# Designing a minibinder against a bacterial Rieske domain protein

The target, a bacterial Rieske domain-containing protein: MPRPFMSSSEHDVGAVTDFQVGRPHRVEIDGRALVILNVGDRIYAVRDICPHQGARLSDGQCKSRLRVTAVGTQPEIQADDLVLQCAWHGWMFDLDTGRALTENDSARVRTYSARVQDSRVLVDTT

The starting minibinder, 66 residues long: QSYRELIRRVLRRLARRFARRARRRGRPLIVEFTVDPNGRARALEPPSEETLEFVAAFERELRALQ

Here is the predicted structure of the unmutated complex.
């Protein structure tokens, strides 16, 4: 059965089950390498190149970065970011914004919109 | 219950316990760490002893719920 309308900038990169939860996967779209990351309830897509020294981010690890503080008896969660950590020097990138979280915020990785439709992962390369 | 909700639940429960301890010692609780999808937790460098204790307890409790 053909899919409903898909824009010309969207690419079908595979079944959602092809992307093991928590594991970065490299895909290529028109010669461009991206990382696909399934975190269970959402799909992320980022460029598969660390801006620091060009490592493949798909060789890294997806993690939650957590920061908790308390001055009295009530703790507060101060940071709760989903990040992709580069394997070479441990730079961490926020998966929503692409910004580096362990360095000065001038470093970024490009992010792409991704969605699931009919159990397929669609990535918008615009 | 989503994995991120599970993380938050464990985090808050442990943080209350550690916050009471930190208050008795007259200092704030500050803990920062990462956790991967397999439940492995790691303190950010350089870790305090308190952060290491927290992270170990967090990892143990999170893995017990999976």
């Amino acid at each position: 059965m053909p899919r409903p309308f898909m824009s010309s900038s969207e690419h079908d990169v595979g079944a959602v089950t092809d992307f093991q939860v928590g594991r970065p996967h490299r895909v290529e779209i028109d010669g461009r390498a991206l990382v696909i990351l399934n975190v269970g309830d959402r799909i992320y897509a980022v460029r598969d190149i660390c801006p620091h020294q060009g490592a493949r981010l798909s060789d890294g690890q997806c993690k939650s970065r957590l920061r908790v503080t308390a001055v009295g008896t009530q703790p507060e969660i101060q940071a709760d970011d989903l990040v992709l950590q580069c394997a070479w020097h441990g730079w961490m990138f926020d998966l929503d914004t692409g910004r580096a979280l362990t360095e000065n915020d001038s470093a970024r990785v490009r992010t792409y919109s991704a969605r699931v439709q009919d159990s397929r992962v669609l990535v918008d390369t615009t | 219950q989503s994995y991120r909700e599970l993380i938050r639940r464990v985090l808050r429960r442990l943080a209350r316990r550690f916050a009471r301890r930190a208050r008795r010692r007259g200092r704030p609780l500050i803990v920062e760490f990462t956790v991967d999808p397999n439940g492995r937790a790691r303190a950010l460098e350089p870790p305090s002893e308190e952060t290491l204790e927290f992270v170990a307890a967090f990892e143990r409790e999170l893995r017990a719920l999976q």

The site centres on a target strand running from Gln61 to Ala70. The binder's first strand pairs with it, with backbone hydrogen bonds from binder Leu29, Val31, Phe33 and Val35 to target Ala70, Val68, Leu66 and Ser64, respectively. The binder's first helix lies alongside, covering target Leu66, Val68, Ile77 and Pro75, with Asp80 at one end and Thr73 at the other.

All structures here are models, and every verdict on binding is a prediction drawn from them, not a measurement. Each mutant is built on and compared with the best design so far, which I call the template. Mutated residues always belong to the binder.

## The helices and the paired strand

The first mutant combines Arg16Lys, Arg23Lys and Phe58His, and the predicted effect is negative. In the first helix, Lys16 rests on target Pro75 as the arginine did, while position 23 shifts from target Thr73 to Gly72. In the second helix, Phe58 grazes target Leu66, but histidine makes no lasting contact. Binder Ile7 also loses Leu66 and Leu11 loses Val68, although Val35 and Leu44 gain contacts. A more polar ring may loosen this hydrophobic cluster, but the three mutations cannot be judged separately.

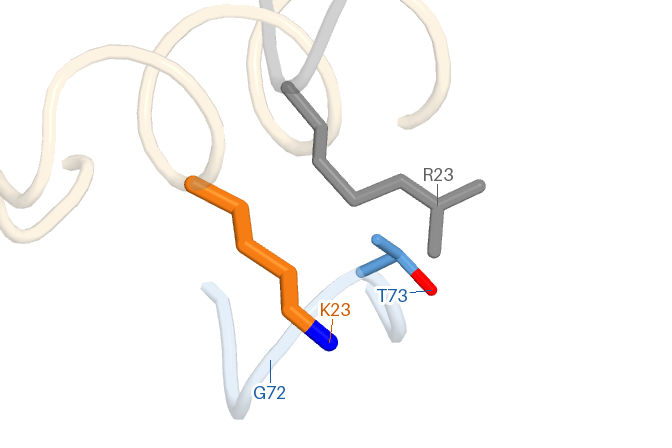
Arg23Lys near target Gly72 and Thr73, with the old side chain in gray, the new one in orange and target residues in blue. The close-ups each come from a single predicted structure, whose polar contacts are dashed; some don't hold up in repeat predictions, and the text doesn't count them.

Glu32Lys, in the paired strand, is predicted to be severely damaging. Glu32 forms a salt bridge with target Arg65 and lies against Arg67. Lysine still reaches Arg67, but the bridge is gone and a positive charge now sits beside another. Turning attraction into repulsion is the likely cause.

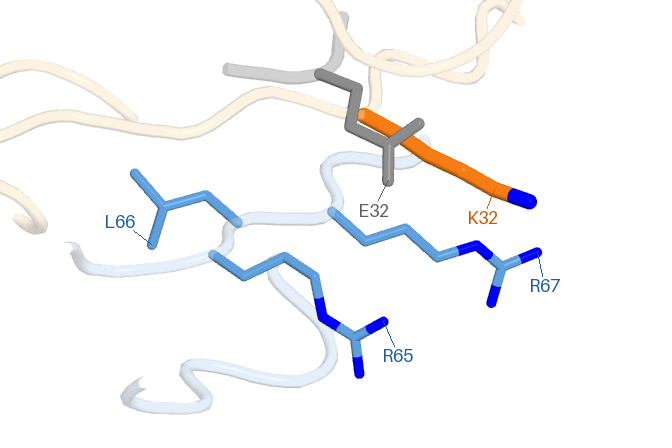
Glu32Lys with target Arg65, Leu66 and Arg67.

With Arg23Ala, the modelled interface improves. The arginine lies against target Thr73, whereas alanine only brushes Gly72 and Thr73. Binder Arg20 takes over the Thr73 contact and Glu32 adds a salt bridge to target Arg67, while binder Arg8 and Ile30 lose some packing. A long side chain seems unnecessary here, and alanine, which favors helices, may let its neighbours settle better. This mutant becomes the template.

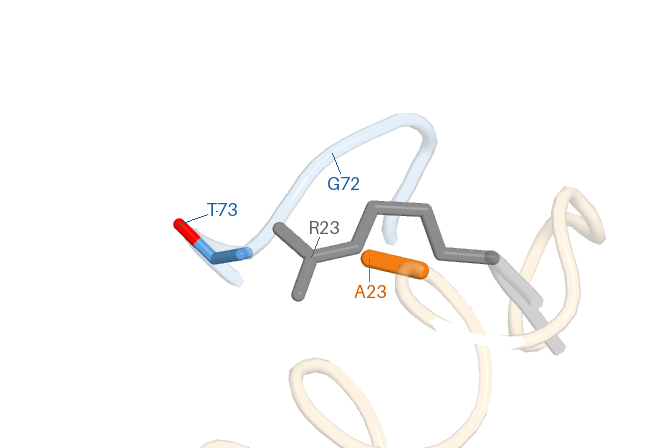
Arg23Ala beside target Gly72 and Thr73.

## Around the Lys63 and Ser64 end of the strand

Leu44Val is predicted to be advantageous. Neither residue at this loop position holds a contact with the target, and the visible gain is elsewhere, a hydrogen bond from binder Tyr3 to target Ser64. Any effect is presumably indirect, since the local contacts do not explain it. Val44 is carried forward.

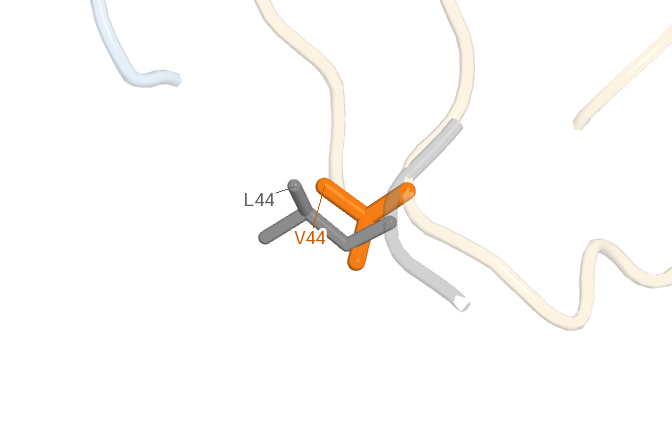
Leu44Val, with no target residue close enough to be drawn.

The modelled interface deteriorates sharply with Thr34Val. Threonine, in the paired strand, lies against target Lys63. Valine keeps that contact and adds Arg65, while the bond from binder Tyr3 to Ser64 disappears. The swap replaces a hydroxyl with a methyl at nearly constant size, and the contacts offer no clear reason for so large a penalty on this template.

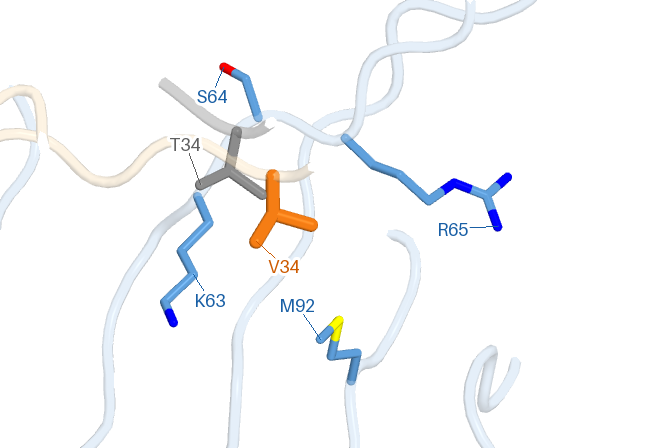
Thr34Val among target Lys63, Ser64, Arg65 and Met92.

## The helix surface and the second strand

Arg16Glu is predicted to be neutral. Glutamate rests on target Pro75 just as arginine does. Proline offers an uncharged ring, so the contact probably uses the side chain's carbon stem and is indifferent to the charge at its tip. The template keeps Arg16.

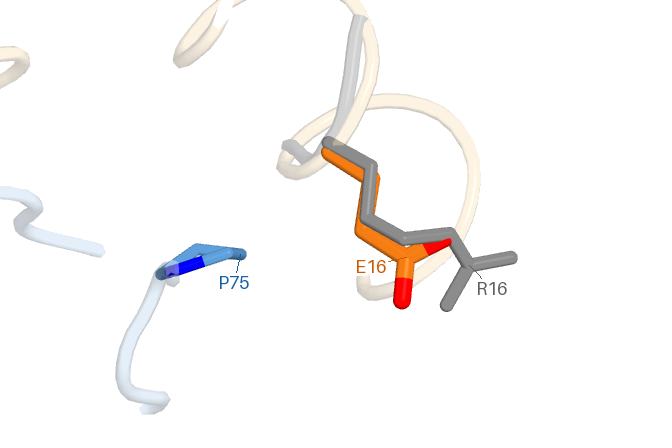
Arg16Glu next to target Pro75.

For Arg42Gln, in the binder's second strand, the prediction is essentially unchanged. Neither side chain engages the target in this background, so removing the charge has little to disturb. The mutation is not adopted here.

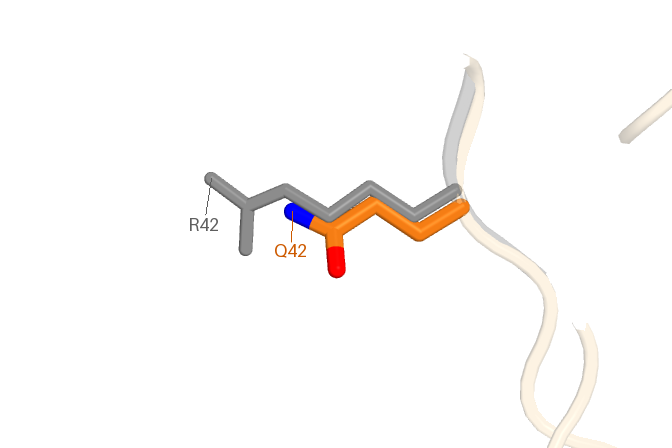
Arg42Gln, with no target residue near enough to show.

Tyr3Phe, at the start of the first helix, is predicted to be deleterious. Tyr3 hydrogen-bonds to target Ser64 and has a backbone-mediated bond with Asp41, whereas phenylalanine has no persistent contact. Binder Arg4 also loses a salt bridge to target Asp96, and Pro37 leaves Cys62, with some new packing elsewhere. Since the two rings differ only by a hydroxyl, that group probably helps position this end of the helix. Tyr3 stays.

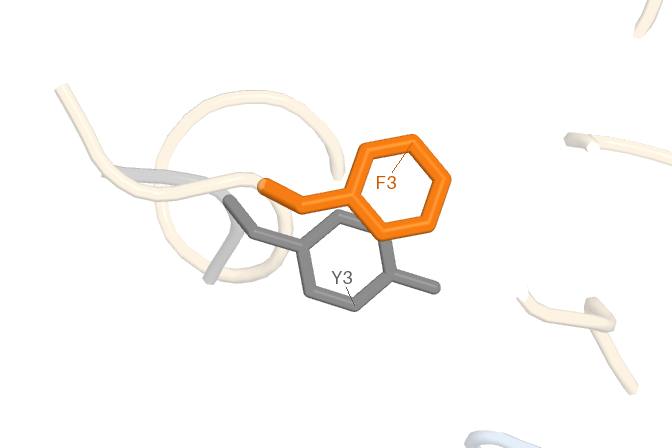
Tyr3Phe, with the old binder laid onto the new pose and no target residue within drawing range.

Arg9Gln is predicted to be tolerated, with no real gain. This helix position stays clear of the target with either residue. The salt bridge from binder Arg4 to target Asp80 drops out, which suggests that this particular pairing is dispensable. The template is unchanged.

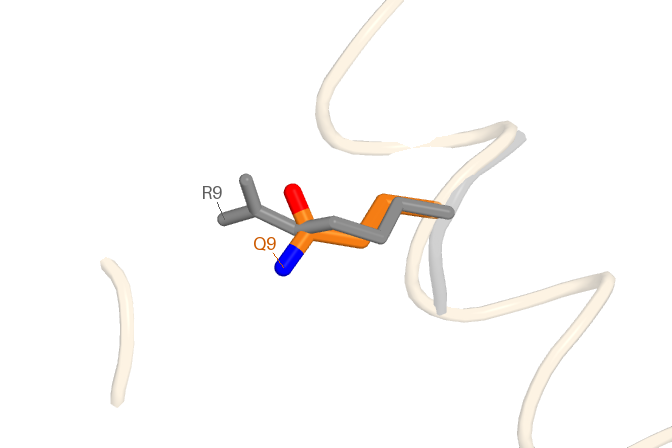
Arg9Gln, with no target residue close enough to appear.

## Side chains along and beside the paired strand

The predicted effect of Ile30Ala is negative. Isoleucine lightly touches target Arg67, Val68 and Thr69. Alanine no longer reaches Arg67, and the bond from binder Tyr3 to Ser64 is lost too. Such slight contacts explain little, but alanine is a poor strand former and may make the binder's pairing edge less stable.

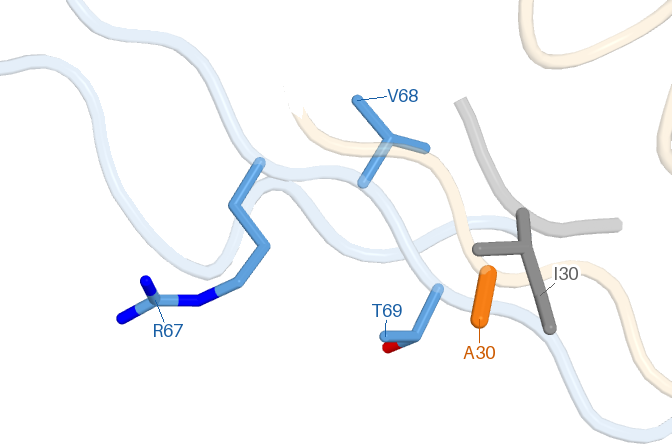
Ile30Ala opposite target Arg67, Val68 and Thr69.

Phe33Trp is predicted to be strongly deleterious. Both residues keep the backbone bond to target Leu66 and lie against its side chain, and tryptophan spreads onto Arg67 and Val68 as well. Other packing is gained, but binder Tyr3 loses Ser64, and Arg4 loses its hydrogen bond to the Asp80 backbone and its salt bridge to Asp96. The larger ring may displace the start of the helix. Extra contact does not necessarily mean a better fit.

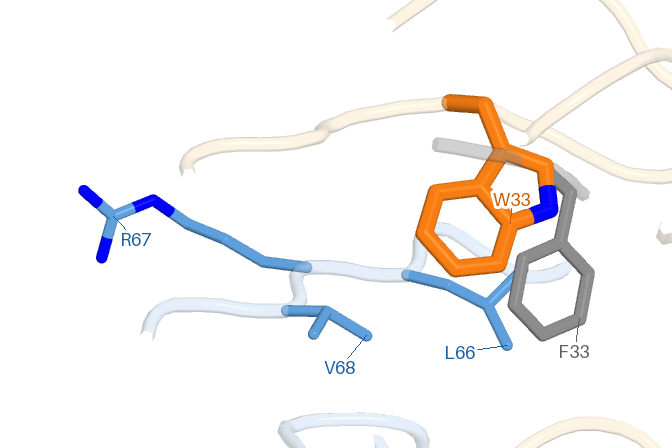
Phe33Trp against target Leu66, Arg67 and Val68.

When Ile30Arg, Thr34Val and Arg42Gln are made together, the modelled interface improves. Arg30 skims target Val68 and Thr69, much as isoleucine did. Val34 keeps Lys63 and adds Met92, a suitable hydrophobic partner, and the previously unengaged position 42 now hydrogen-bonds to Lys63. Binder Ala15 gains target Val68 and Ile77, and Arg4 gains a salt bridge to Asp41. These changes come despite the loss of the bond from Tyr3 to Ser64 and of Arg4's links to Asp96 and the Asp80 backbone.

Alone, Thr34Val is predicted to be very damaging and Arg42Gln neutral, while Ile30Arg is untested, so no single mutation earns the credit. Perhaps removing the positive charge at 42 lets Lys63 settle differently around the valine. All three enter the template.

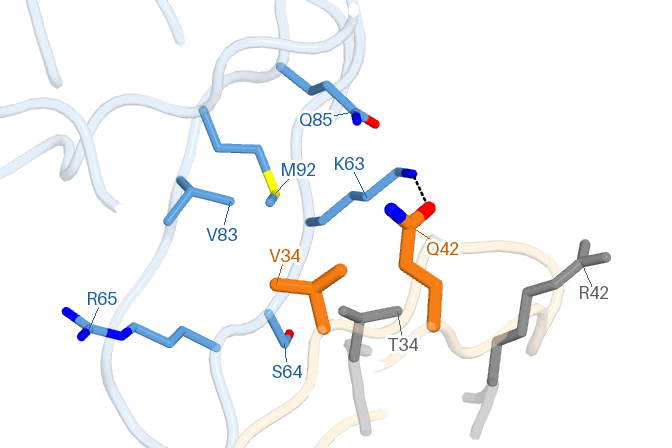
Thr34Val and Arg42Gln with target Lys63, Ser64, Arg65, Val83, Gln85 and Met92.

## The Thr73 loop and the hydrophobic patch

Ala19Gln, Arg20Asn and Phe33Leu together have a strongly negative predicted effect. In the helix, Ala19 fits against target Thr73 and Pro75, but glutamine touches Gly72 instead. Asn20 gives up the arginine's contact with Thr73. In the strand, Leu33 preserves both the backbone bond and the packing with Leu66. Binder Ala15 also loses Val68 and Ile77, and Arg4 loses Asp41. The helix appears less well seated, though either the changes beside the loop or the smaller residue at 33 could be responsible.

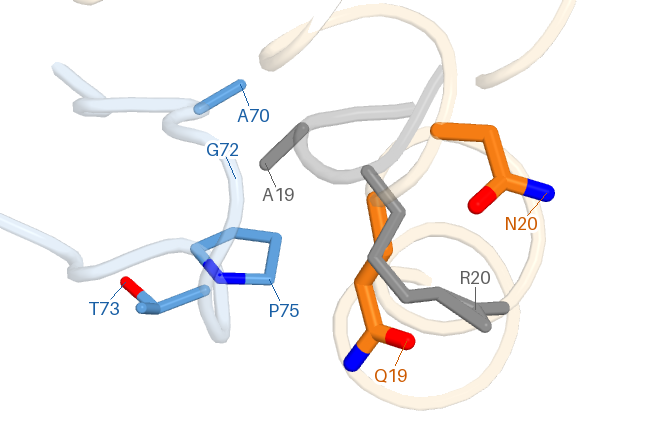
Ala19Gln and Arg20Asn near target Ala70, Gly72, Thr73 and Pro75.

Val31Tyr leaves the modelled interface about as good as before. The backbone bond to target Val68 survives, and the ring adds side-chain contact with it. Binder Phe54 also reaches Val68, and Leu29 settles against Ala70. There seems to be room for an aromatic residue but no net reward, so Val31 stays.

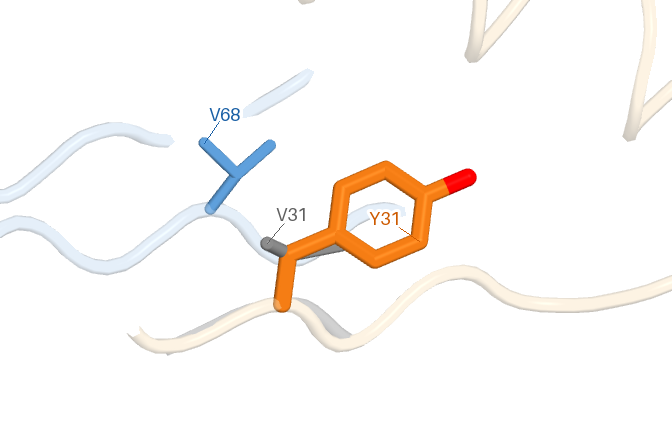
Val31Tyr beside target Val68.

## Charged residues around the site

The combination of Arg8Asn, Glu32Gln and Val34Arg is predicted to be highly damaging. Asn8 loses the helix's salt bridge from that position to target Asp80. Gln32 lies against Arg65 and Arg67 but cannot form glutamate's salt bridge. Arg34 trades Met92 for Arg65 while staying on Lys63, placing a positive side chain among positive neighbours. Each change looks electrostatically unfavorable, and the result agrees with Glu32Lys, but their shares of the loss are unknown.

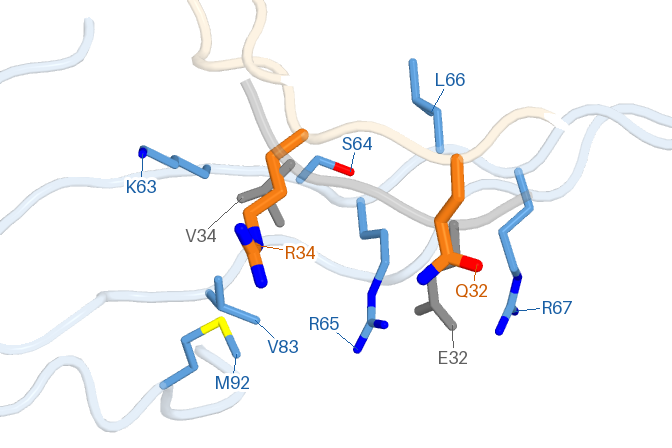
Val34Arg and Glu32Gln with target Lys63, Ser64, Arg65, Leu66, Arg67, Val83 and Met92.

Glu45Asp is predicted to be neutral. Glu45, in a binder loop, sits near the like charge of target Glu103, and the shorter aspartate withdraws from it. That repulsion is probably weak, since relieving it brings no clear benefit. Glu45 is retained.

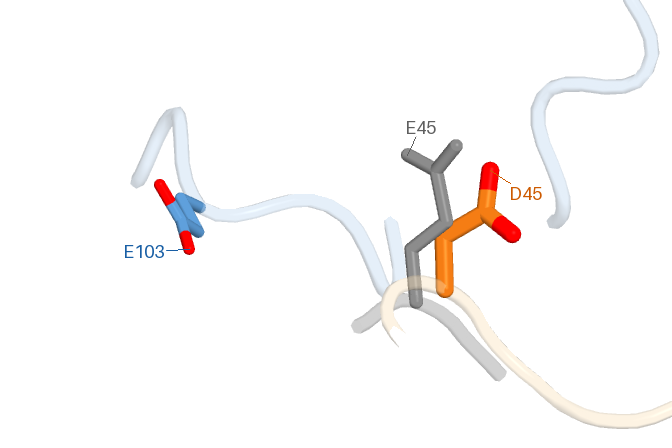
Glu45Asp near target Glu103.

## What this target wants from a binder

The best design carries Arg23Ala, Ile30Arg, Thr34Val, Arg42Gln and Leu44Val. Its modelled interface is confidently predicted and far better than the starting one.

Its sequence: QSYRELIRRVLRRLARRFARRAARRGRPLRVEFVVDPNGRAQAVEPPSEETLEFVAAFERELRALQ

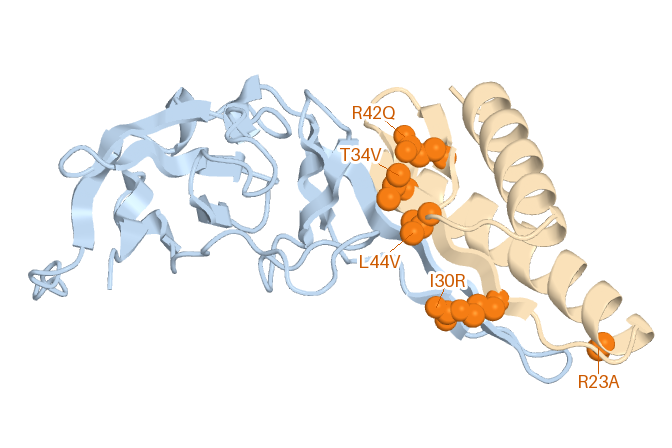
The final complex, with the target in pale blue, the binder in pale orange and the side chains that differ from the start as orange spheres.

The predictions favor a strand paired with target Ser64 to Ala70 through binder positions 29, 31, 33 and 35, backed by a helix. Target Leu66 is the hydrophobic centre, covered by binder Ile7, Leu11, Phe33, Val35 and Phe58. Phenylalanine is the best-supported choice at 33, while position 31 accepts valine or tyrosine.

On the strand's charged face, the models favor an acid at 32, facing target Arg65 and Arg67. Valine at 34 suits Lys63 and Met92, but is favored only in the company of Arg30 and Gln42. Along the helix, the best model has small residues at 15, 19 and 23, Arg20 against target Thr73, and Arg4 and Arg8 paired with the acidic Asp41 and Asp80 region. Valine is preferred to leucine at 44, and positions 9, 16 and 45 tolerate the substitutions tried.

The predictions argue against lysine at 32, tryptophan at 33, alanine at 30 and removing the Tyr3 hydroxyl. They also caution against assuming that a mutation behaves the same way alone and in combination.